Interviewer: The target is the ferredoxin subunit of 3-phenylpropionate/trans-cinnamate dioxygenase from Bacillales.

Its sequence is: MQHTEGSNPVSDNAYIYVCSSSELEEDDLFECEIGTETVVVGRGEGNVYAVQGICSHAYAELADGELDGTCLTCPLHFACFDIRDGSVLEGPADTPLQVYKAIEADGSIWVSRERG

The starting minibinder is: SKLFGRMNIDPALYKRTVNFFQRQIAKLLKRRKADKKEAKRVKKAIKKAGGKDKKLKEKYGVLLRKIAIAERKIRRYRRMLRELREWKKAQQ

Designer: Every structure and outcome here is a computational prediction, untested by experiment.

Interviewer: What does R31K/I69M/Y77H do to the binder?

Designer: Predicted affinity increases, and this becomes the working design. On binder helix 2, Lys31 keeps the salt bridge to target Asp28. On helix 3, Met69 stays against target Phe30 but leaves target Glu23, which binder Lys66 picks up. Binder His77 still rests on target Asp64, without the tyrosine's hydrogen bond to its backbone. No single swap clearly explains the gain.

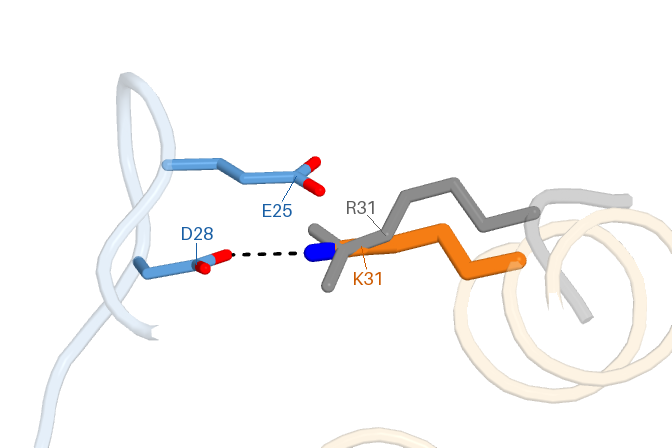
R31K near target Glu25 and Asp28, with the old side chain gray, the new one orange and target residues blue. Here and below, any dashes link polar atoms that lie close in one sampled model; the discussion ignores those that don't recur across predictions.

Interviewer: What about S1F/M69E/M80W?

Designer: It comes out behind in the prediction, so it is dropped. Glu69 loses target Phe30, plausibly because a carboxylate suits an aromatic ring less than methionine does. Further along helix 3, Trp80 only grazes target Asp64, where Met80 packs. Binder position 1 has no steady contact either way.

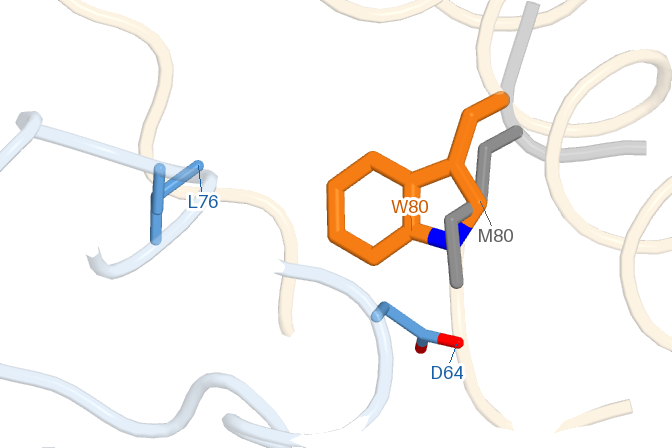
M80W beside target Asp64 and Leu76.

Interviewer: And S1V/K31Y/H77K?

Designer: By the score it is inferior to the working design. Uncharged Tyr31 gives up the bridge to target Asp28, and Lys77 trades packing on target Asp64 for a hydrogen bond to its backbone. Val1 stays free, while binder Gln24 moves its hydrogen bond from target Glu66 to the Gly65 backbone.

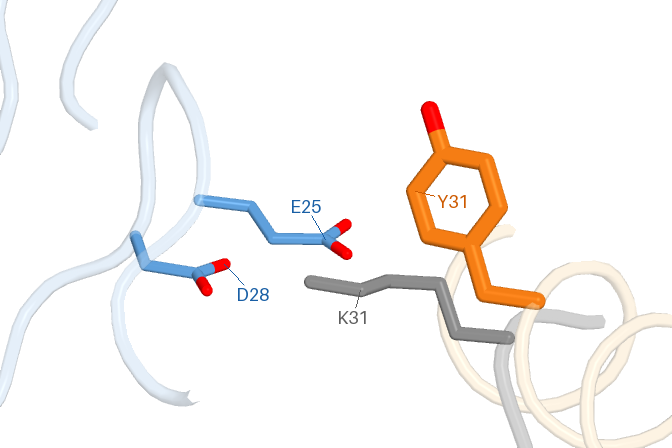
K31Y with target Glu25 and Asp28.

Interviewer: How does T17Y/K37A/K89R fare?

Designer: The modelled interface deteriorates sharply. On helix 2, Thr17 only brushes the target, whereas Tyr17 lies against target Leu76 and Phe78 and hydrogen-bonds to the Leu76 backbone. However, binder Asn8 and Leu13 both lose target His77, so the larger ring may be displacing its neighbours. The other swaps lie outside the interface.

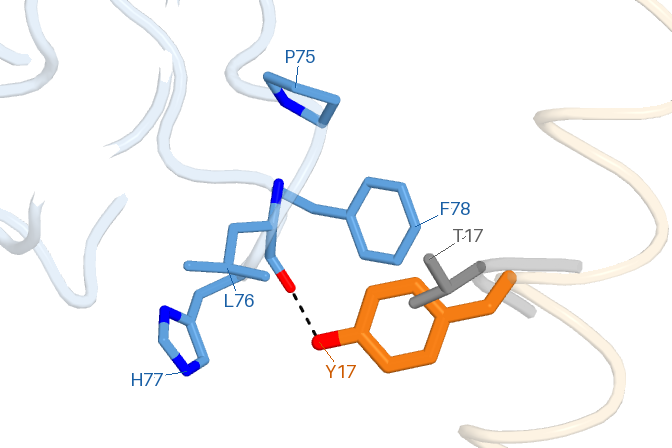
T17Y among target Pro75, Leu76, His77 and Phe78.

Interviewer: The next step is L13N/R23A.

Designer: Predicted affinity decreases. Binder Leu13 packs against target His77 and Phe78, which polar Asn13 hardly touches. Also on helix 2, Ala23 cannot replace the arginine's salt bridge to target Glu66. Either loss could account for the result.

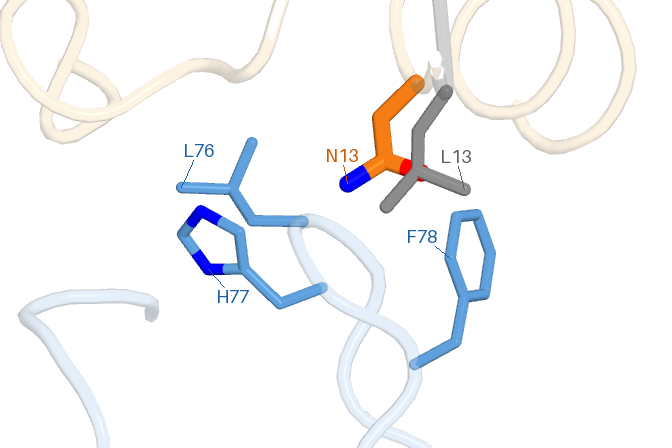
L13N facing target Leu76, His77 and Phe78.

Interviewer: What happens with K2L/K73I?

Designer: It falls far behind in the prediction, and the binder can no longer be placed reliably. In the working design, Lys2 on helix 1 has no steady contact, while Lys73 on helix 3 hydrogen-bonds to the backbone of target Leu29. An isoleucine side chain cannot do that, making K73I the likelier cause.

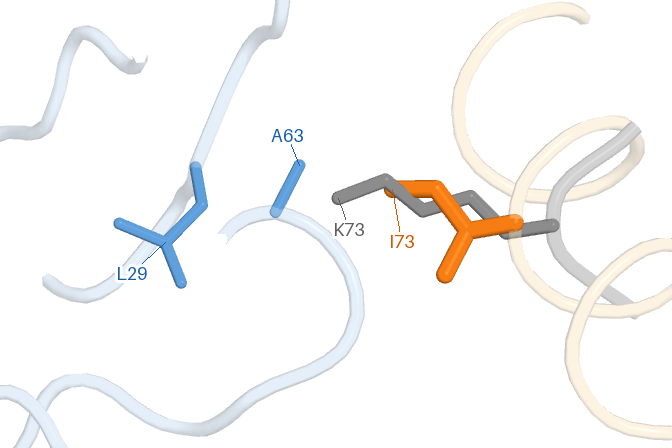
K73I laid onto the working design's pose, near target Leu29 and Ala63.

Interviewer: And K2L/D10S/K27H?

Designer: This is inferior by the score. His27 on helix 2, shorter than lysine and mostly neutral, loses the bridge to target Glu66. In the binder's loop, Ser10 no longer brushes target His77, and Asn8 loses its hydrogen bond there. Leu2 makes no steady contact, and a pose survives with it, adding to the suspicion of K73I.

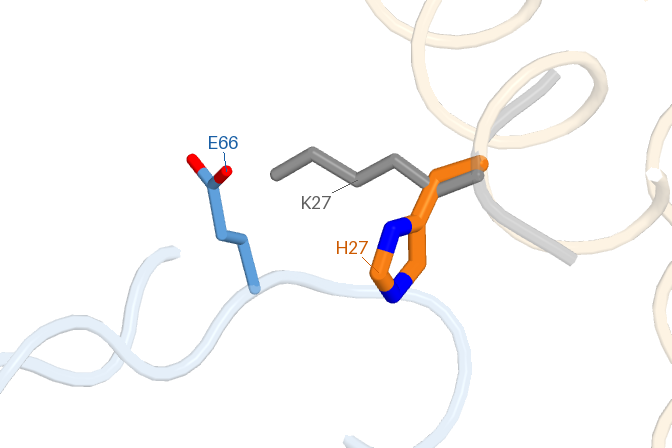
K27H opposite target Glu66.

Interviewer: What comes of K31T/M80E?

Designer: Predicted affinity decreases steeply, leaving no trustworthy pose to inspect. Threonine removes the charge that pairs with target Asp28, and glutamate puts an acid where Met80 meets target Asp64. Lost attraction plus added repulsion is a reasonable guess.

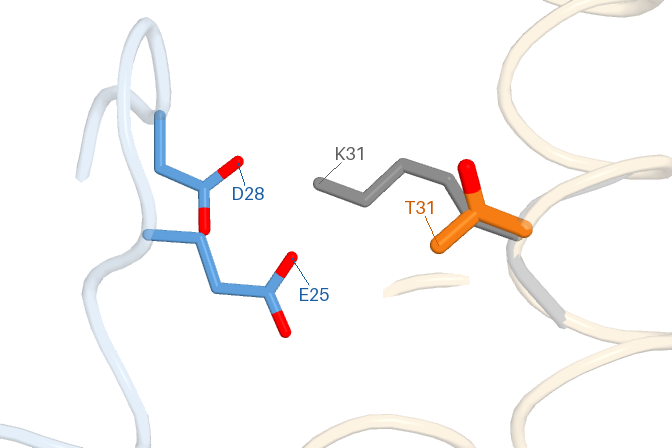
K31T overlaid on the working design's pose, with target Glu25 and Asp28.

Interviewer: How about I9K/K31N?

Designer: It is far inferior by the score, and its placement is uncertain. Asparagine cannot keep the salt bridge to target Asp28, but the Tyr31 variant loses that too and retains a pose. Ile9, in the binder's loop, has no steady target contact, so the contacts leave the size of this drop unexplained.

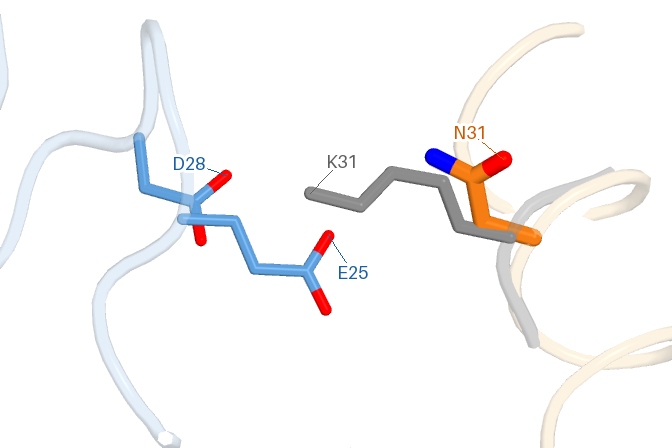
K31N superimposed on the working design's pose, beside target Glu25 and Asp28.

Interviewer: Where does N8S/R16M/H77R land?

Designer: Behind the working design in the prediction. Ser8 makes a backbone hydrogen bond with target Tyr59 in place of Asn8's with target His77. Met16 packs against target Phe78, as Arg16 does. Arg77 only skims target Ala63, Asp64 and Gly65, so losing the histidine's packing may contribute.

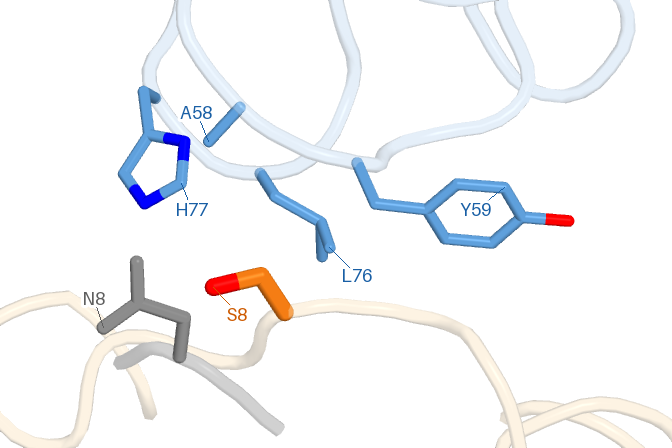
N8S with target Ala58, Tyr59, Leu76 and His77.

Interviewer: What does T17W/Q24L/R65N do?

Designer: The modelled interface deteriorates greatly. Trp17 covers target Leu76 and Phe78 and hydrogen-bonds to the nearby backbone, but binder Asn8 loses target His77, as it does with Tyr17. Leu24 cannot hydrogen-bond to target Glu66, and Asn65 on helix 3 gives up the bridge to target Glu23. The new packing apparently fails to offset these polar losses.

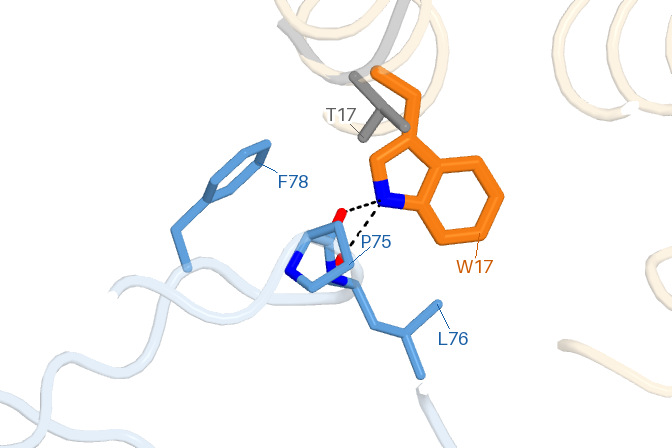
T17W against target Pro75, Leu76 and Phe78.

Interviewer: And S1M/R16E/M80V?

Designer: It comes out far behind, with no dependable pose in the prediction. Binder Ser1 has no steady contact to lose. Glu16 reverses a charge on helix 2 beside target Phe78, perhaps unwelcome on so acidic a target, and Val80 may be too short to reach target Asp64.

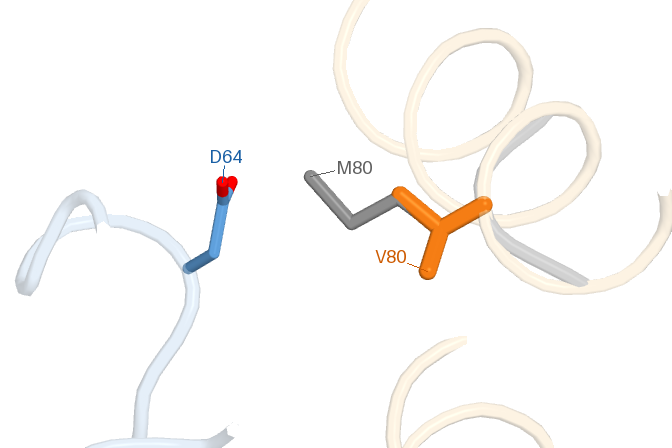
M80V laid onto the working design's pose, next to target Asp64.

Interviewer: What about R16K/R79S?

Designer: Predicted affinity is essentially unchanged, and the working design stays. Lys16 lies against target Phe78 just as arginine does, suggesting that either long, positive side chain serves. Binder position 79 has no steady contact before or after.

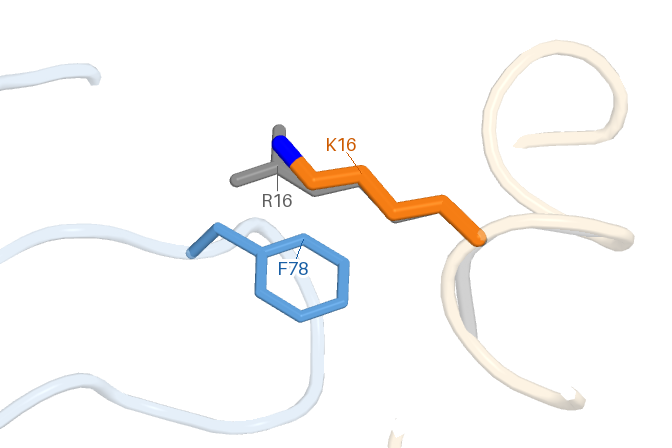
R16K alongside target Phe78.

Interviewer: How does A34R/D35Y fare?

Designer: The modelled interface improves, and both swaps join the working design. On helix 2, Ala34 has no steady contact and Asp35 holds a negative charge close to target Glu25. Now Arg34 forms a salt bridge with that glutamate, while Tyr35 packs against it and donates a hydrogen bond. Binder Lys66 also gains a hydrogen bond to the backbone of target Ser22. Turning repulsion into attraction probably explains the gain, though the swaps' shares cannot be separated.

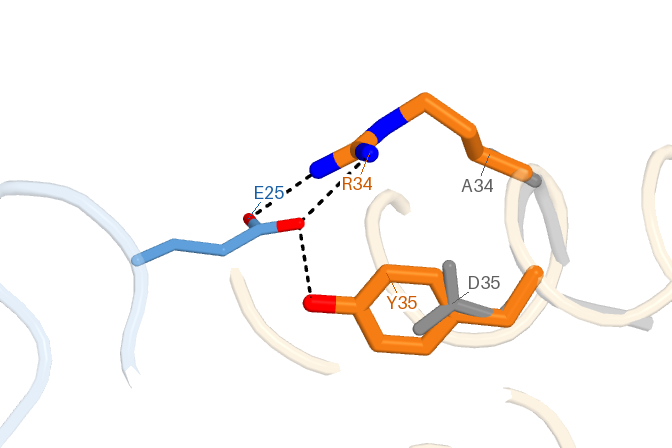
A34R and D35Y around target Glu25.

Interviewer: What happens with K27R/Y35V/K66H?

Designer: Against the new working design, predicted affinity decreases sharply. Arg27 preserves the bridge to target Glu66, but Val35 loses target Glu25, and His66 keeps its packing without the lysine's bridge to that residue. Binder Lys31 gains a bridge to target Glu25, seemingly too little compensation, and binder Val62 leaves target Ser22.

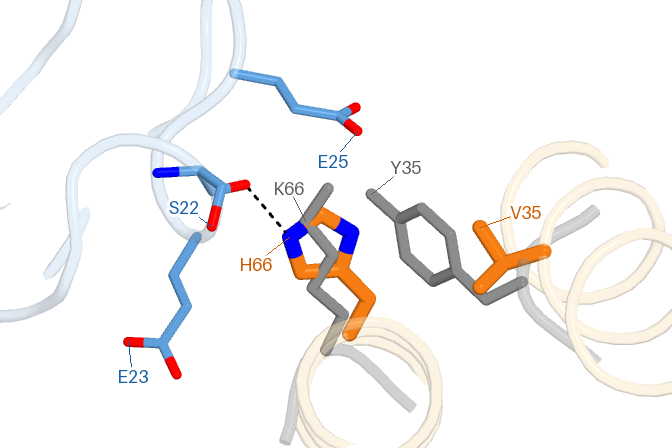
K66H and Y35V with target Ser22, Glu23 and Glu25.

Interviewer: The next step is K31H/H77S.

Designer: The prediction puts it behind. His31 loses target Asp28, and little Ser77 loses target Asp64. Binder Gln24 and Lys27 also let go of target Glu66, so the effect seems to spread beyond the swapped positions.

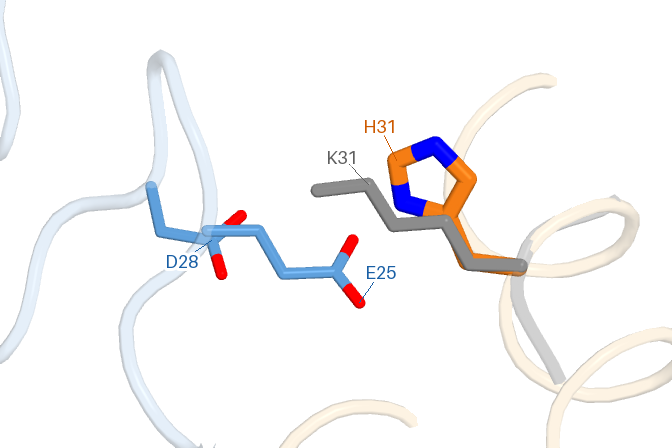
K31H near target Glu25 and Asp28.

Interviewer: And L3I/K27E/R76K?

Designer: It is inferior by the score. Lys76 on helix 3 keeps the arginine's bridges to target Glu61 and Asp64, and Ile3 on helix 1 just begins to touch target Tyr59 and Glu61. The likeliest cost is Glu27, which replaces a positive partner of target Glu66 with a like charge and loses the contact.

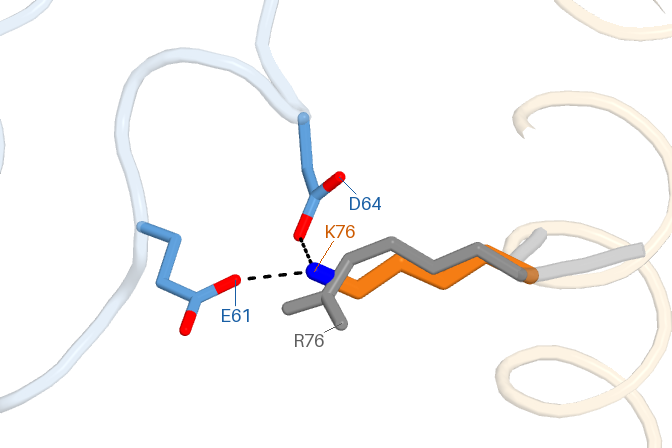
R76K facing target Glu61 and Asp64.

Interviewer: What does L13M/R76W do?

Designer: The modelled interface deteriorates, and the pose shifts. Trp76 packs against target Asp64 and Pro75 but cannot form the bridges to target Glu61 and Asp64. Met13 keeps target Phe78 and loses target His77. Binder Phe21, Arg65 and Met80 also lose packing, which new hydrogen bonds to the target's backbone apparently do not repay.

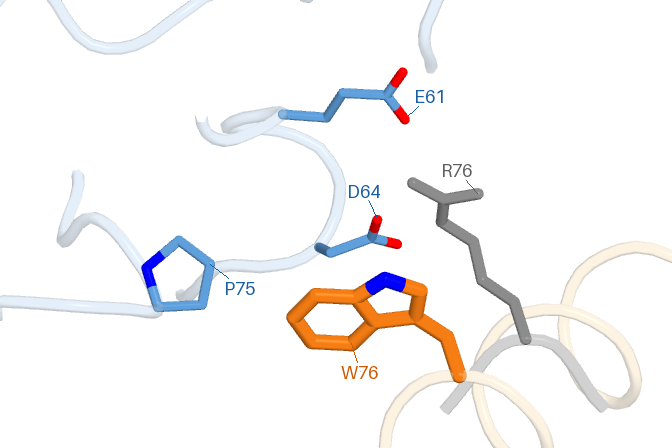
R76W among target Glu61, Asp64 and Pro75.

Interviewer: Which design is best overall?

Designer: The one carrying R31K/A34R/D35Y/I69M/Y77H, which comes out ahead of the start and has a confidently predicted interface.

Its sequence is: SKLFGRMNIDPALYKRTVNFFQRQIAKLLKKRKRYKKEAKRVKKAIKKAGGKDKKLKEKYGVLLRKIAMAERKIRRHRRMLRELREWKKAQQ

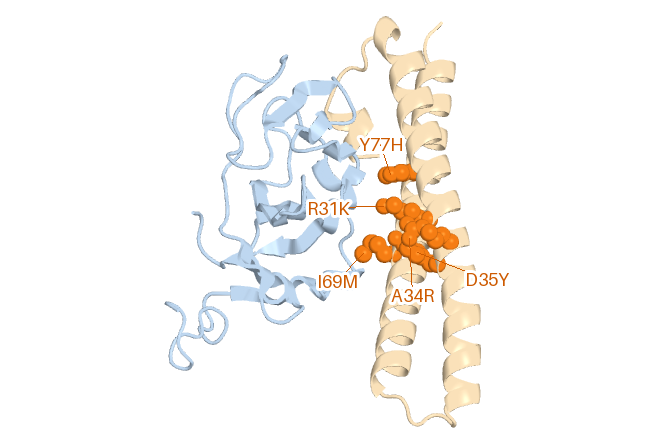
The whole final complex, with the target pale blue, the binder pale orange and side chains that differ from the start as orange spheres.

Interviewer: So what does this target want from a binder?

Designer: The predictions favor long, positive side chains facing its acids: binder Lys27 at target Glu66, Lys31 at Asp28, Arg34 and Lys66 at Glu25, Arg65 at Glu23, and Arg76 at Glu61 and Asp64. Hydrogen-bond donors complete the set, with binder Gln24 at target Glu66, Tyr35 at Glu25, and Lys73 at the Leu29 backbone.

They also favor keeping the close packing. Binder Leu13, Phe20, Phe21 and an arginine or lysine at 16 cover the patch formed by target Pro75, His77 and Phe78, though the binder's phenylalanines are never varied. Binder Met69 meets target Phe30, and binder His77 and Met80 rest on target Asp64.

They disfavor acids near the target's acids, neutral replacements for salt-bridging residues, and large aromatics at binder position 17, even when those add contacts. Since every step combines swaps, each single-position preference remains an inference.